Side-chain preferences of a minibinder against bacterial phosphoribosyl-ATP pyrophosphatase

A tyrosine set among acidic side chains distinguished the site studied on bacterial phosphoribosyl-ATP pyrophosphatase, an enzyme of histidine biosynthesis. A 72-residue minibinder was modelled against this site, and each mutant was built from and compared with the incumbent, the best design up to that point. All structures and effects on binding were computed estimates, which only experiment could confirm.

Target sequence: MDQPTRPIDALEETVRQRAADSDASKSYTAKLLAGGVEKIGPKVTEEAGEVVEAAAEPGDEGRAHFVYEVGDLLYHTLVLCRWRGVDLSEVEAELARRFGTSGIAEKESRPKTS

Starting binder sequence: SGEAERTFEERLGVVRDLWPVNAADPAALERGVMAKSASRLEKMPYSPAERAAILAEHRGLFRRVVRELRAQ

Co-folded model of the target and the binder:
């Protein structure tokens, strides 16, 4: 029984499919990947700035803009991850490790004899 | 030819690449695409009339792209 695909996982799969295209001119994603960090990096920075700007915009229009910009940031970040050879699951594993290794939890789990 | 035109073409490239994900709600996608265009144009040296004309052009181009993708 398949679980519903989360949109972020569908996004990563789409980027992976574009990375497999042999013709870099075939899609925007393929062009970004062919350009490497020098092409992708500035887009990530630009979109992060637009997320911050949209966060300050009022009303339903500002909310829609913010949601769109966060999606754009995630997309370009996943493109950079693909170029670097990093899967989203590796990032999630790092985050999960941080949740399990908080300073308080780690200290309380270690045996003390003094 | 201009910066507004180039950056909008890049946004249309994203729409095409992600179309299977976007297919369920084109109206919501249009709102987002157009909000981004409006935000970027406000940072450029255009008059209000020029901005309105460019936004109308962007909306027409977006709707044409959606129509083309649906026809596939």
């Amino acid at each position: 029984m398949d679980q519903p695909t989360r949109p972020i996982d569908a996004l990563e799969e789409t980027v992976r499919q574009r990375a497999a295209d042999s013709d870099a001119s075939k899609s925007y994603t393929a062009k970004l990947l062919a350009g490497g960090v020098e092409k992708i990096g500035p887009k990530v920075t630009e979109e992060a700035g637009e997320v911050v700007e949209a966060a300050a915009e009022p009303g339903d229009e500002g909310r829609a803009h913010f949601v769109y910009e966060v999606g754009d940031l995630l997309y370009h970040t996943l493109v950079l991850c693909r170029w670097r050879g990093v899967d989203l699951s590796e990032v999630e594993a790092e985050l999960a490790r941080r949740f399990g290794t908080s300073g308080i939890a780690e200290k309380e789990s270690r045996p003390k004899t003094s | 030819s201009g910066e507004a035109e180039r950056t909008f073409e890049e946004r249309l490239g994203v729409v095409r690449d992600l179309w299977p994900v976007n297919a369920a709600d084109p109206a919501a996608l249009e709102r987002g695409v157009m909000a981004k265009s409006a935000s970027r144009l406000e940072k450029m040296p255009y008059s209000p009339a020029e901005r309105a004309a460019i936004l109308a052009e962007h909306r027409g181009l977006f709707r044409r792209v959606v129509r083309e993708l649906r026809a596939q």

The binder's first helix lay against target Tyr28, Thr29 and Tyr75. Its second helix faced target Tyr68 and the nearby carboxylates of Glu46, Glu47, Glu50, Glu53, Glu69 and Asp72.

The first mutant combined the binder substitutions E10L and K36Y. Glu10 had rested on target Tyr28 and paired with target Lys43, while Lys36 had lain against target Tyr68 and formed salt bridges with Glu47, Glu50, Glu69 and Asp72. The mutant was expected to be a far weaker binder. It could not be placed reliably on the target, perhaps because both helices had lost charge pairs, although neither substitution could be blamed individually.

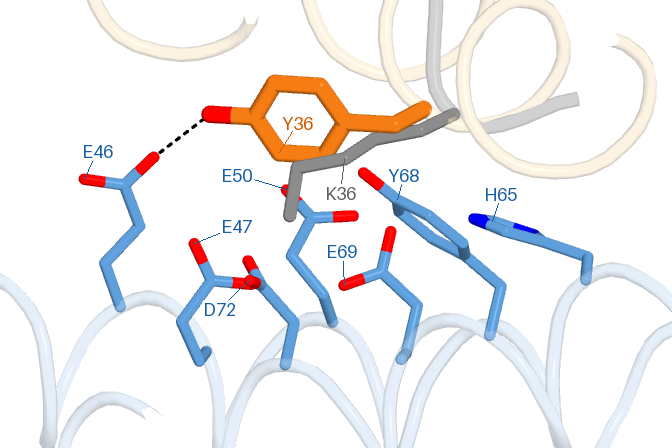
K36Y, with the old side chain in gray, the new one in orange and target residues, including Glu47, Glu50, Tyr68, Glu69 and Asp72, in blue. Here and below, any dashes link polar atoms that lie close in one sampled model; the text goes by what most predictions agree on, which may be fewer bonds.

D17W replaced an aspartate in the binder's first helix that had touched target Tyr28 and hydrogen-bonded to the backbone of Tyr28 and Thr29 and to the Thr29 side chain. This mutant underperformed severely in silico. No dependable bound arrangement emerged, plausibly because a bulky indole cannot accept hydrogen bonds as a compact carboxylate does.

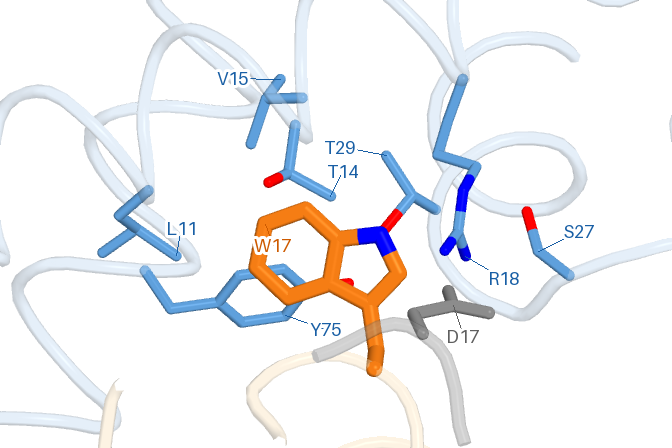
D17W among target residues including Thr14, Arg18, Ser27, Thr29 and Tyr75.

D17H put a histidine in place of the same aspartate, opposite target Tyr28 and Thr29. The modelled interface deteriorated sharply, and the binder's placement was again uncertain. A smaller, more polar ring was apparently no substitute for the charge and geometry of aspartate.

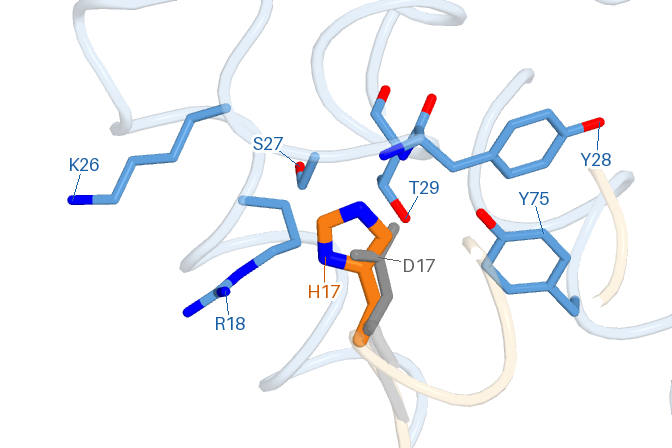
D17H laid onto the incumbent's pose, near target Arg18, Ser27, Tyr28 and Thr29.

In the second helix, A35L enlarged an alanine that had contacted only target His65. The substitution was expected to help, and the mutant became the incumbent. Leu35 reached target Glu61 and Ala64 as well as His65, probably burying surface that a methyl group had left open. Elsewhere, binder Arg11 gained a hydrogen bond to target Tyr68 and a salt bridge with Asp72, and binder Asp17 settled against target Arg18.

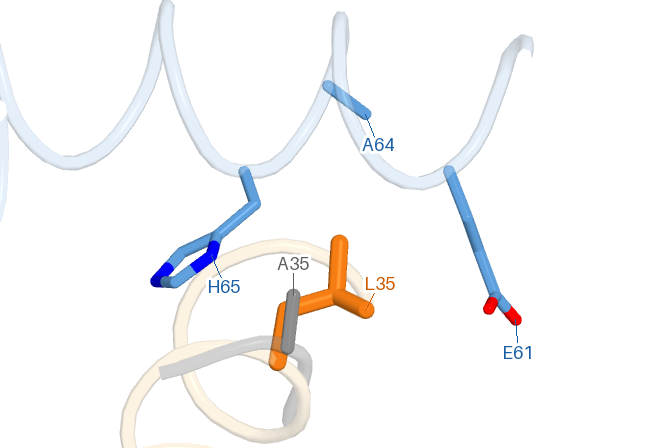
A35L beside target Glu61, Ala64 and His65.

L18I and L35K were introduced together. Leu18, in the first helix, had lain against target Leu11, Thr14 and Tyr75, and Leu35 against target Glu61, Ala64 and His65. In silico, the pair underperformed the incumbent by a wide margin. Ile18 kept the same neighbours, whereas Lys35 retained His65 but exchanged its other packing for a salt bridge with target Glu57. Binder Asp17 gained a salt bridge with target Arg18, and binder Arg11 lost contact with target Tyr68. The new charge pairs may not have repaid the lost packing, though isoleucine's lower helix propensity could also have contributed.

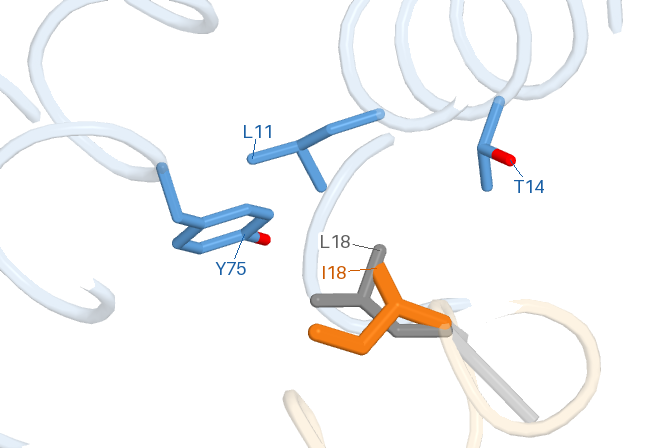
L18I beside target Leu11, Thr14 and Tyr75.

R40Y exchanged a second-helix arginine that had formed salt bridges with target Glu46, Glu47 and Glu50. The result was expected to be a weaker binder. Tyr40 found no lasting partner, and binder Arg11 lost its contacts with target Tyr68 and Asp72. Disengagement from the acidic patch was a likely cause.

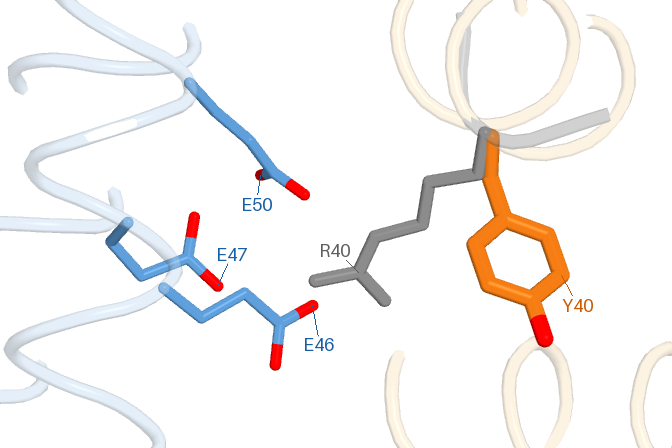
R40Y with target Glu46, Glu47 and Glu50.

One turn further along, K43Y replaced the binder lysine that had paired with target Glu53. The modelled interface deteriorated greatly. Tyr43 lay against Glu53 and hydrogen-bonded to it, but binder Arg40 lost its salt bridge with target Glu47, and binder Arg11 its hydrogen bond to target Tyr68. A neutral contact seemed a poor exchange for a charge pair here.

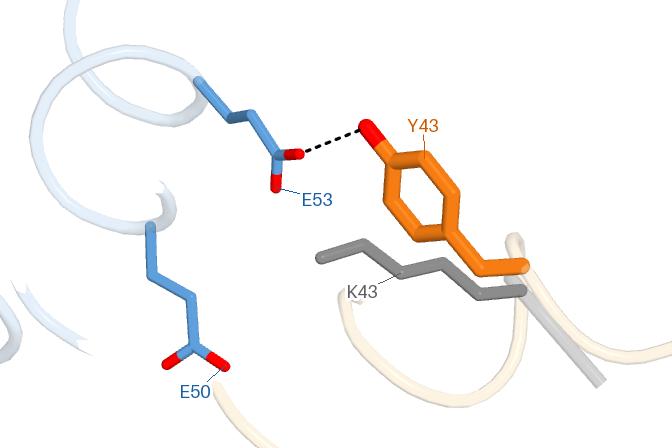
K43Y with target Glu50 and Glu53.

Another mutant joined R11K with K36M. Arg11, in the first helix, had engaged target Tyr68 and Asp72, and Lys36 had sat among the target's carboxylates. Together the substitutions were expected to hurt. Lys11 paired with target Glu47 and Asp72, and binder Lys43 gained target Glu50, but Met36 kept only the packing against target Tyr68. Methionine resembles lysine in shape but lacks its charge, which may explain the result, although its effect was not isolated.

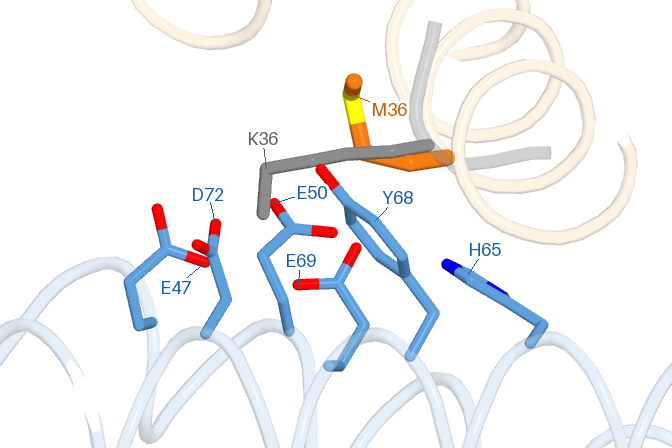
K36M with target Glu47, Glu50, His65, Tyr68, Glu69 and Asp72.

R16K altered a first-helix arginine that had only grazed target Arg18. The mutant underperformed in silico. Lys16 was equally peripheral, so its own contacts offered no explanation. Further away, binder Arg31 gained a hydrogen bond to the backbone of target Asp60, while binder Arg11 parted from target Tyr68 and Asp72, a possible indirect cost.

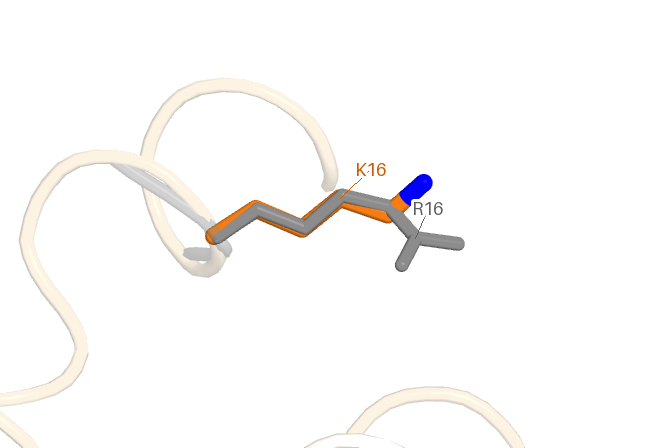
R16K, with no target residue near enough to be drawn.

In the loop after the binder's first helix, V21L lengthened a valine that had brushed target Ala10 and Thr14. The modelled interface improved, and the substitution was carried forward with A35L. Leu21 packed against Ala10, although binder Leu18 lost its contact with target Thr14. The longer side chain probably closed a small gap at the edge of the interface.

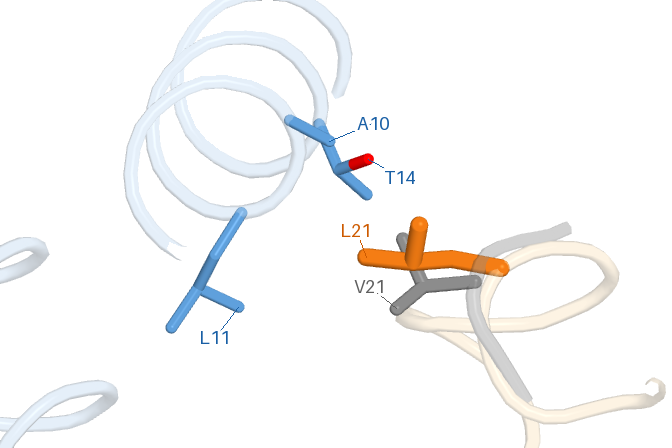
V21L beside target Ala10, Leu11 and Thr14.

On this new incumbent, D17G removed the side chain of Asp17, which had lain against target Arg18, Ser27 and Tyr28 while keeping its hydrogen bonds to Tyr28 and Thr29. A much weaker binder was expected, and no trustworthy complex was obtained. Since glycine adds no bulk, crowding alone seemed unlikely to explain this position's sensitivity. Lost hydrogen bonds were the likelier common cause, perhaps compounded here by a more flexible helix.

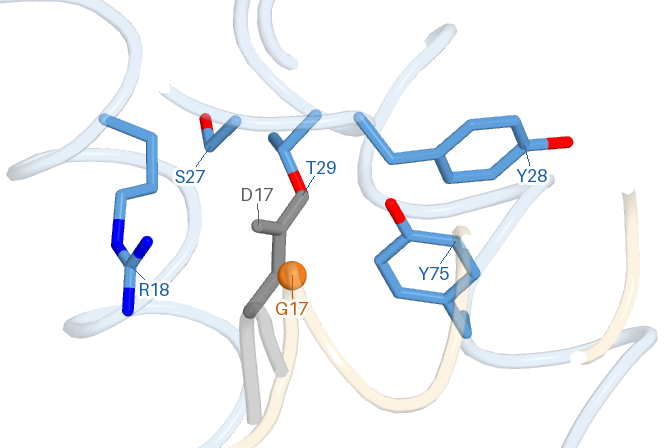
D17G with target Arg18, Ser27, Tyr28, Thr29 and Tyr75.

D17R reversed the charge of the same hydrogen-bonding partner of target Tyr28 and Thr29. It was expected to hurt badly, and the binder again had no well-defined position. An arginine side chain donates hydrogen bonds where aspartate accepts them, and it might also have been repelled by target Arg18.

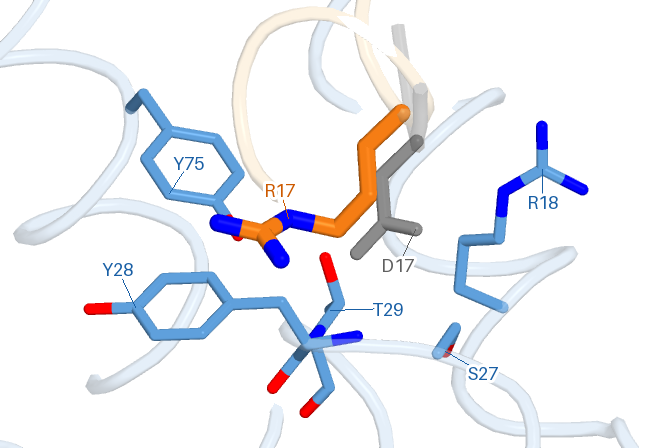
D17R laid onto the incumbent's pose, near target Arg18, Ser27, Tyr28, Thr29 and Tyr75.

R11E and V14L changed neighbouring turns of the first helix. Arg11 had touched and hydrogen-bonded to target Tyr68 and paired with Asp72, while Val14 had rested on target Tyr28 and Tyr75. This mutant outperformed the incumbent in silico and replaced it. Glu11 preserved both kinds of contact with Tyr68 but brought a negative charge close to Asp72, and Leu14 kept the same aromatic partners. Fuller packing by leucine may have outweighed the repulsion, but neither substitution was tested alone.

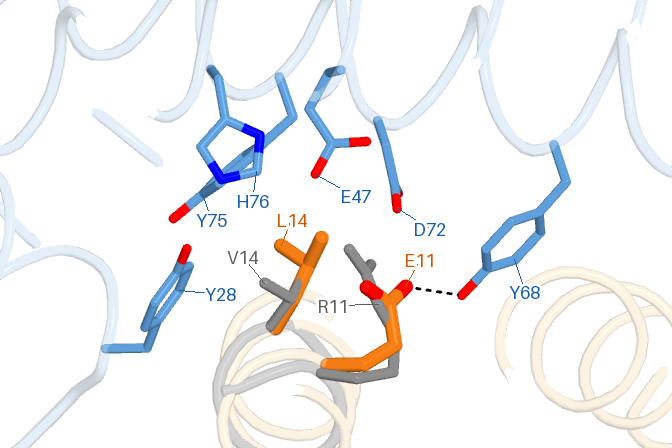
R11E and V14L with target Tyr28, Glu47, Tyr68, Asp72, Tyr75 and His76.

K36V changed only the lysine that had bridged target Glu47, Glu50, Glu69 and Asp72. The modelled interface deteriorated markedly. Val36 still touched target Tyr68 and Glu69 but could form no salt bridges, and binder Arg40 lost its pairing with target Glu50. New contacts elsewhere, including binder Leu29 with target Tyr68 and binder Lys43 with target Glu50, did not compensate. In agreement with the earlier double mutants, the position appeared to need a long, positively charged side chain.

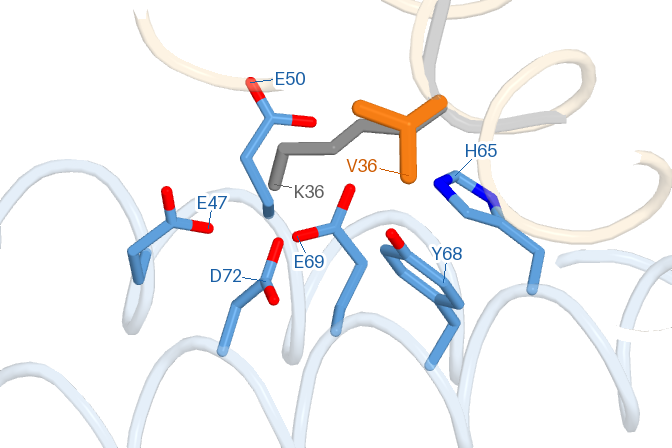
K36V with target Glu47, Glu50, His65, Tyr68, Glu69 and Asp72.

R40H revisited the arginine paired with target Glu46, Glu47 and Glu50. Predicted binding was essentially unchanged, and the incumbent was retained. His40 lay against Glu50 and hydrogen-bonded to it. Set beside the disengaged tyrosine of R40Y, this suggested that a polar contact with the patch could suffice without salt bridges, although the two mutants came from different incumbents.

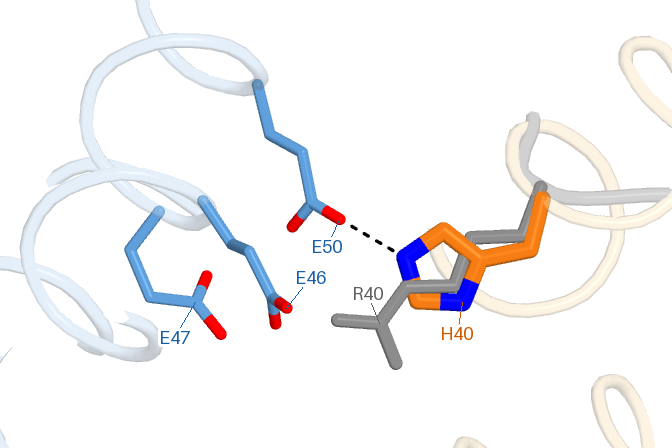
R40H with target Glu46, Glu47 and Glu50.

L35A restored the original alanine where leucine had covered target Glu61, Ala64 and His65. The revertant was expected to be a weaker binder. Ala35 reached only His65, and binder Asp17 slipped away from target Ser27. The leucine had thus been preferred in two backgrounds, most likely for its broader packing.

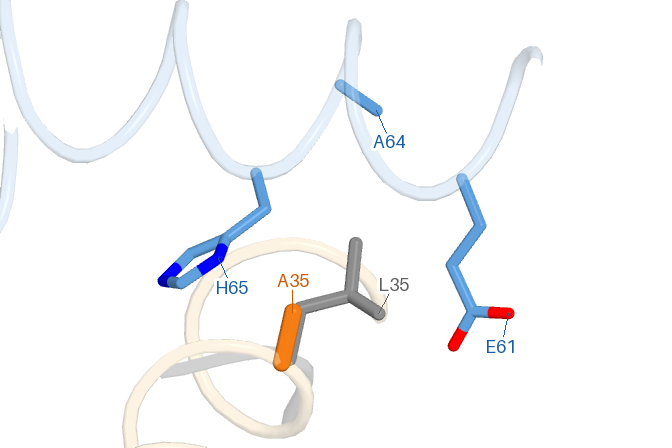
L35A beside target Glu61, Ala64 and His65.

The best design overall carried R11E, V14L, V21L and A35L. Its interface was modelled with confidence, and it was expected to be a far stronger binder than the starting design.

Final binder sequence: SGEAERTFEEELGLVRDLWPLNAADPAALERGVMLKSASRLEKMPYSPAERAAILAEHRGLFRRVVRELRAQ

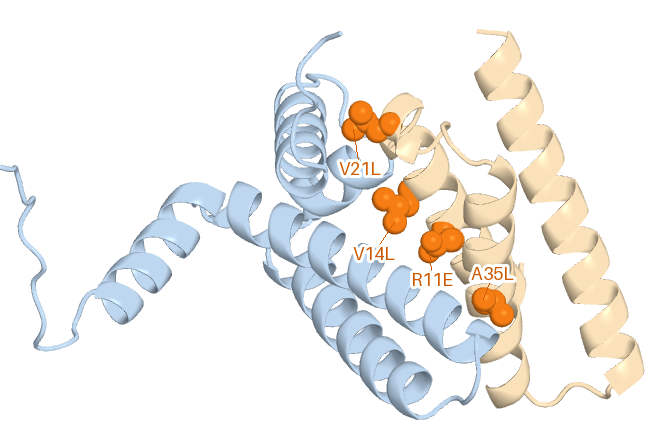
The final complex, with the target in pale blue, the binder in pale orange and the side chains that differ from the start as orange spheres.

Taken together, the predictions favored a binder anchored by Asp17, hydrogen-bonded to target Tyr28 and Thr29, and by Lys36, set among the carboxylates beside target Tyr68. Along the acidic patch they preferred lysine at binder position 43 and accepted either arginine or histidine at 40. Around these polar contacts they favored leucine, at binder position 35 against target Glu61, Ala64 and His65, and at 21 against target Ala10. Binder Glu11 and Leu14 were supported only as a pair, and the retained Glu10 and Leu18 were never varied alone. The predictions argued against replacing binder Asp17, removing the charge at 36, placing tyrosine at 40 or 43, shrinking Leu35 or exchanging Arg16 for lysine.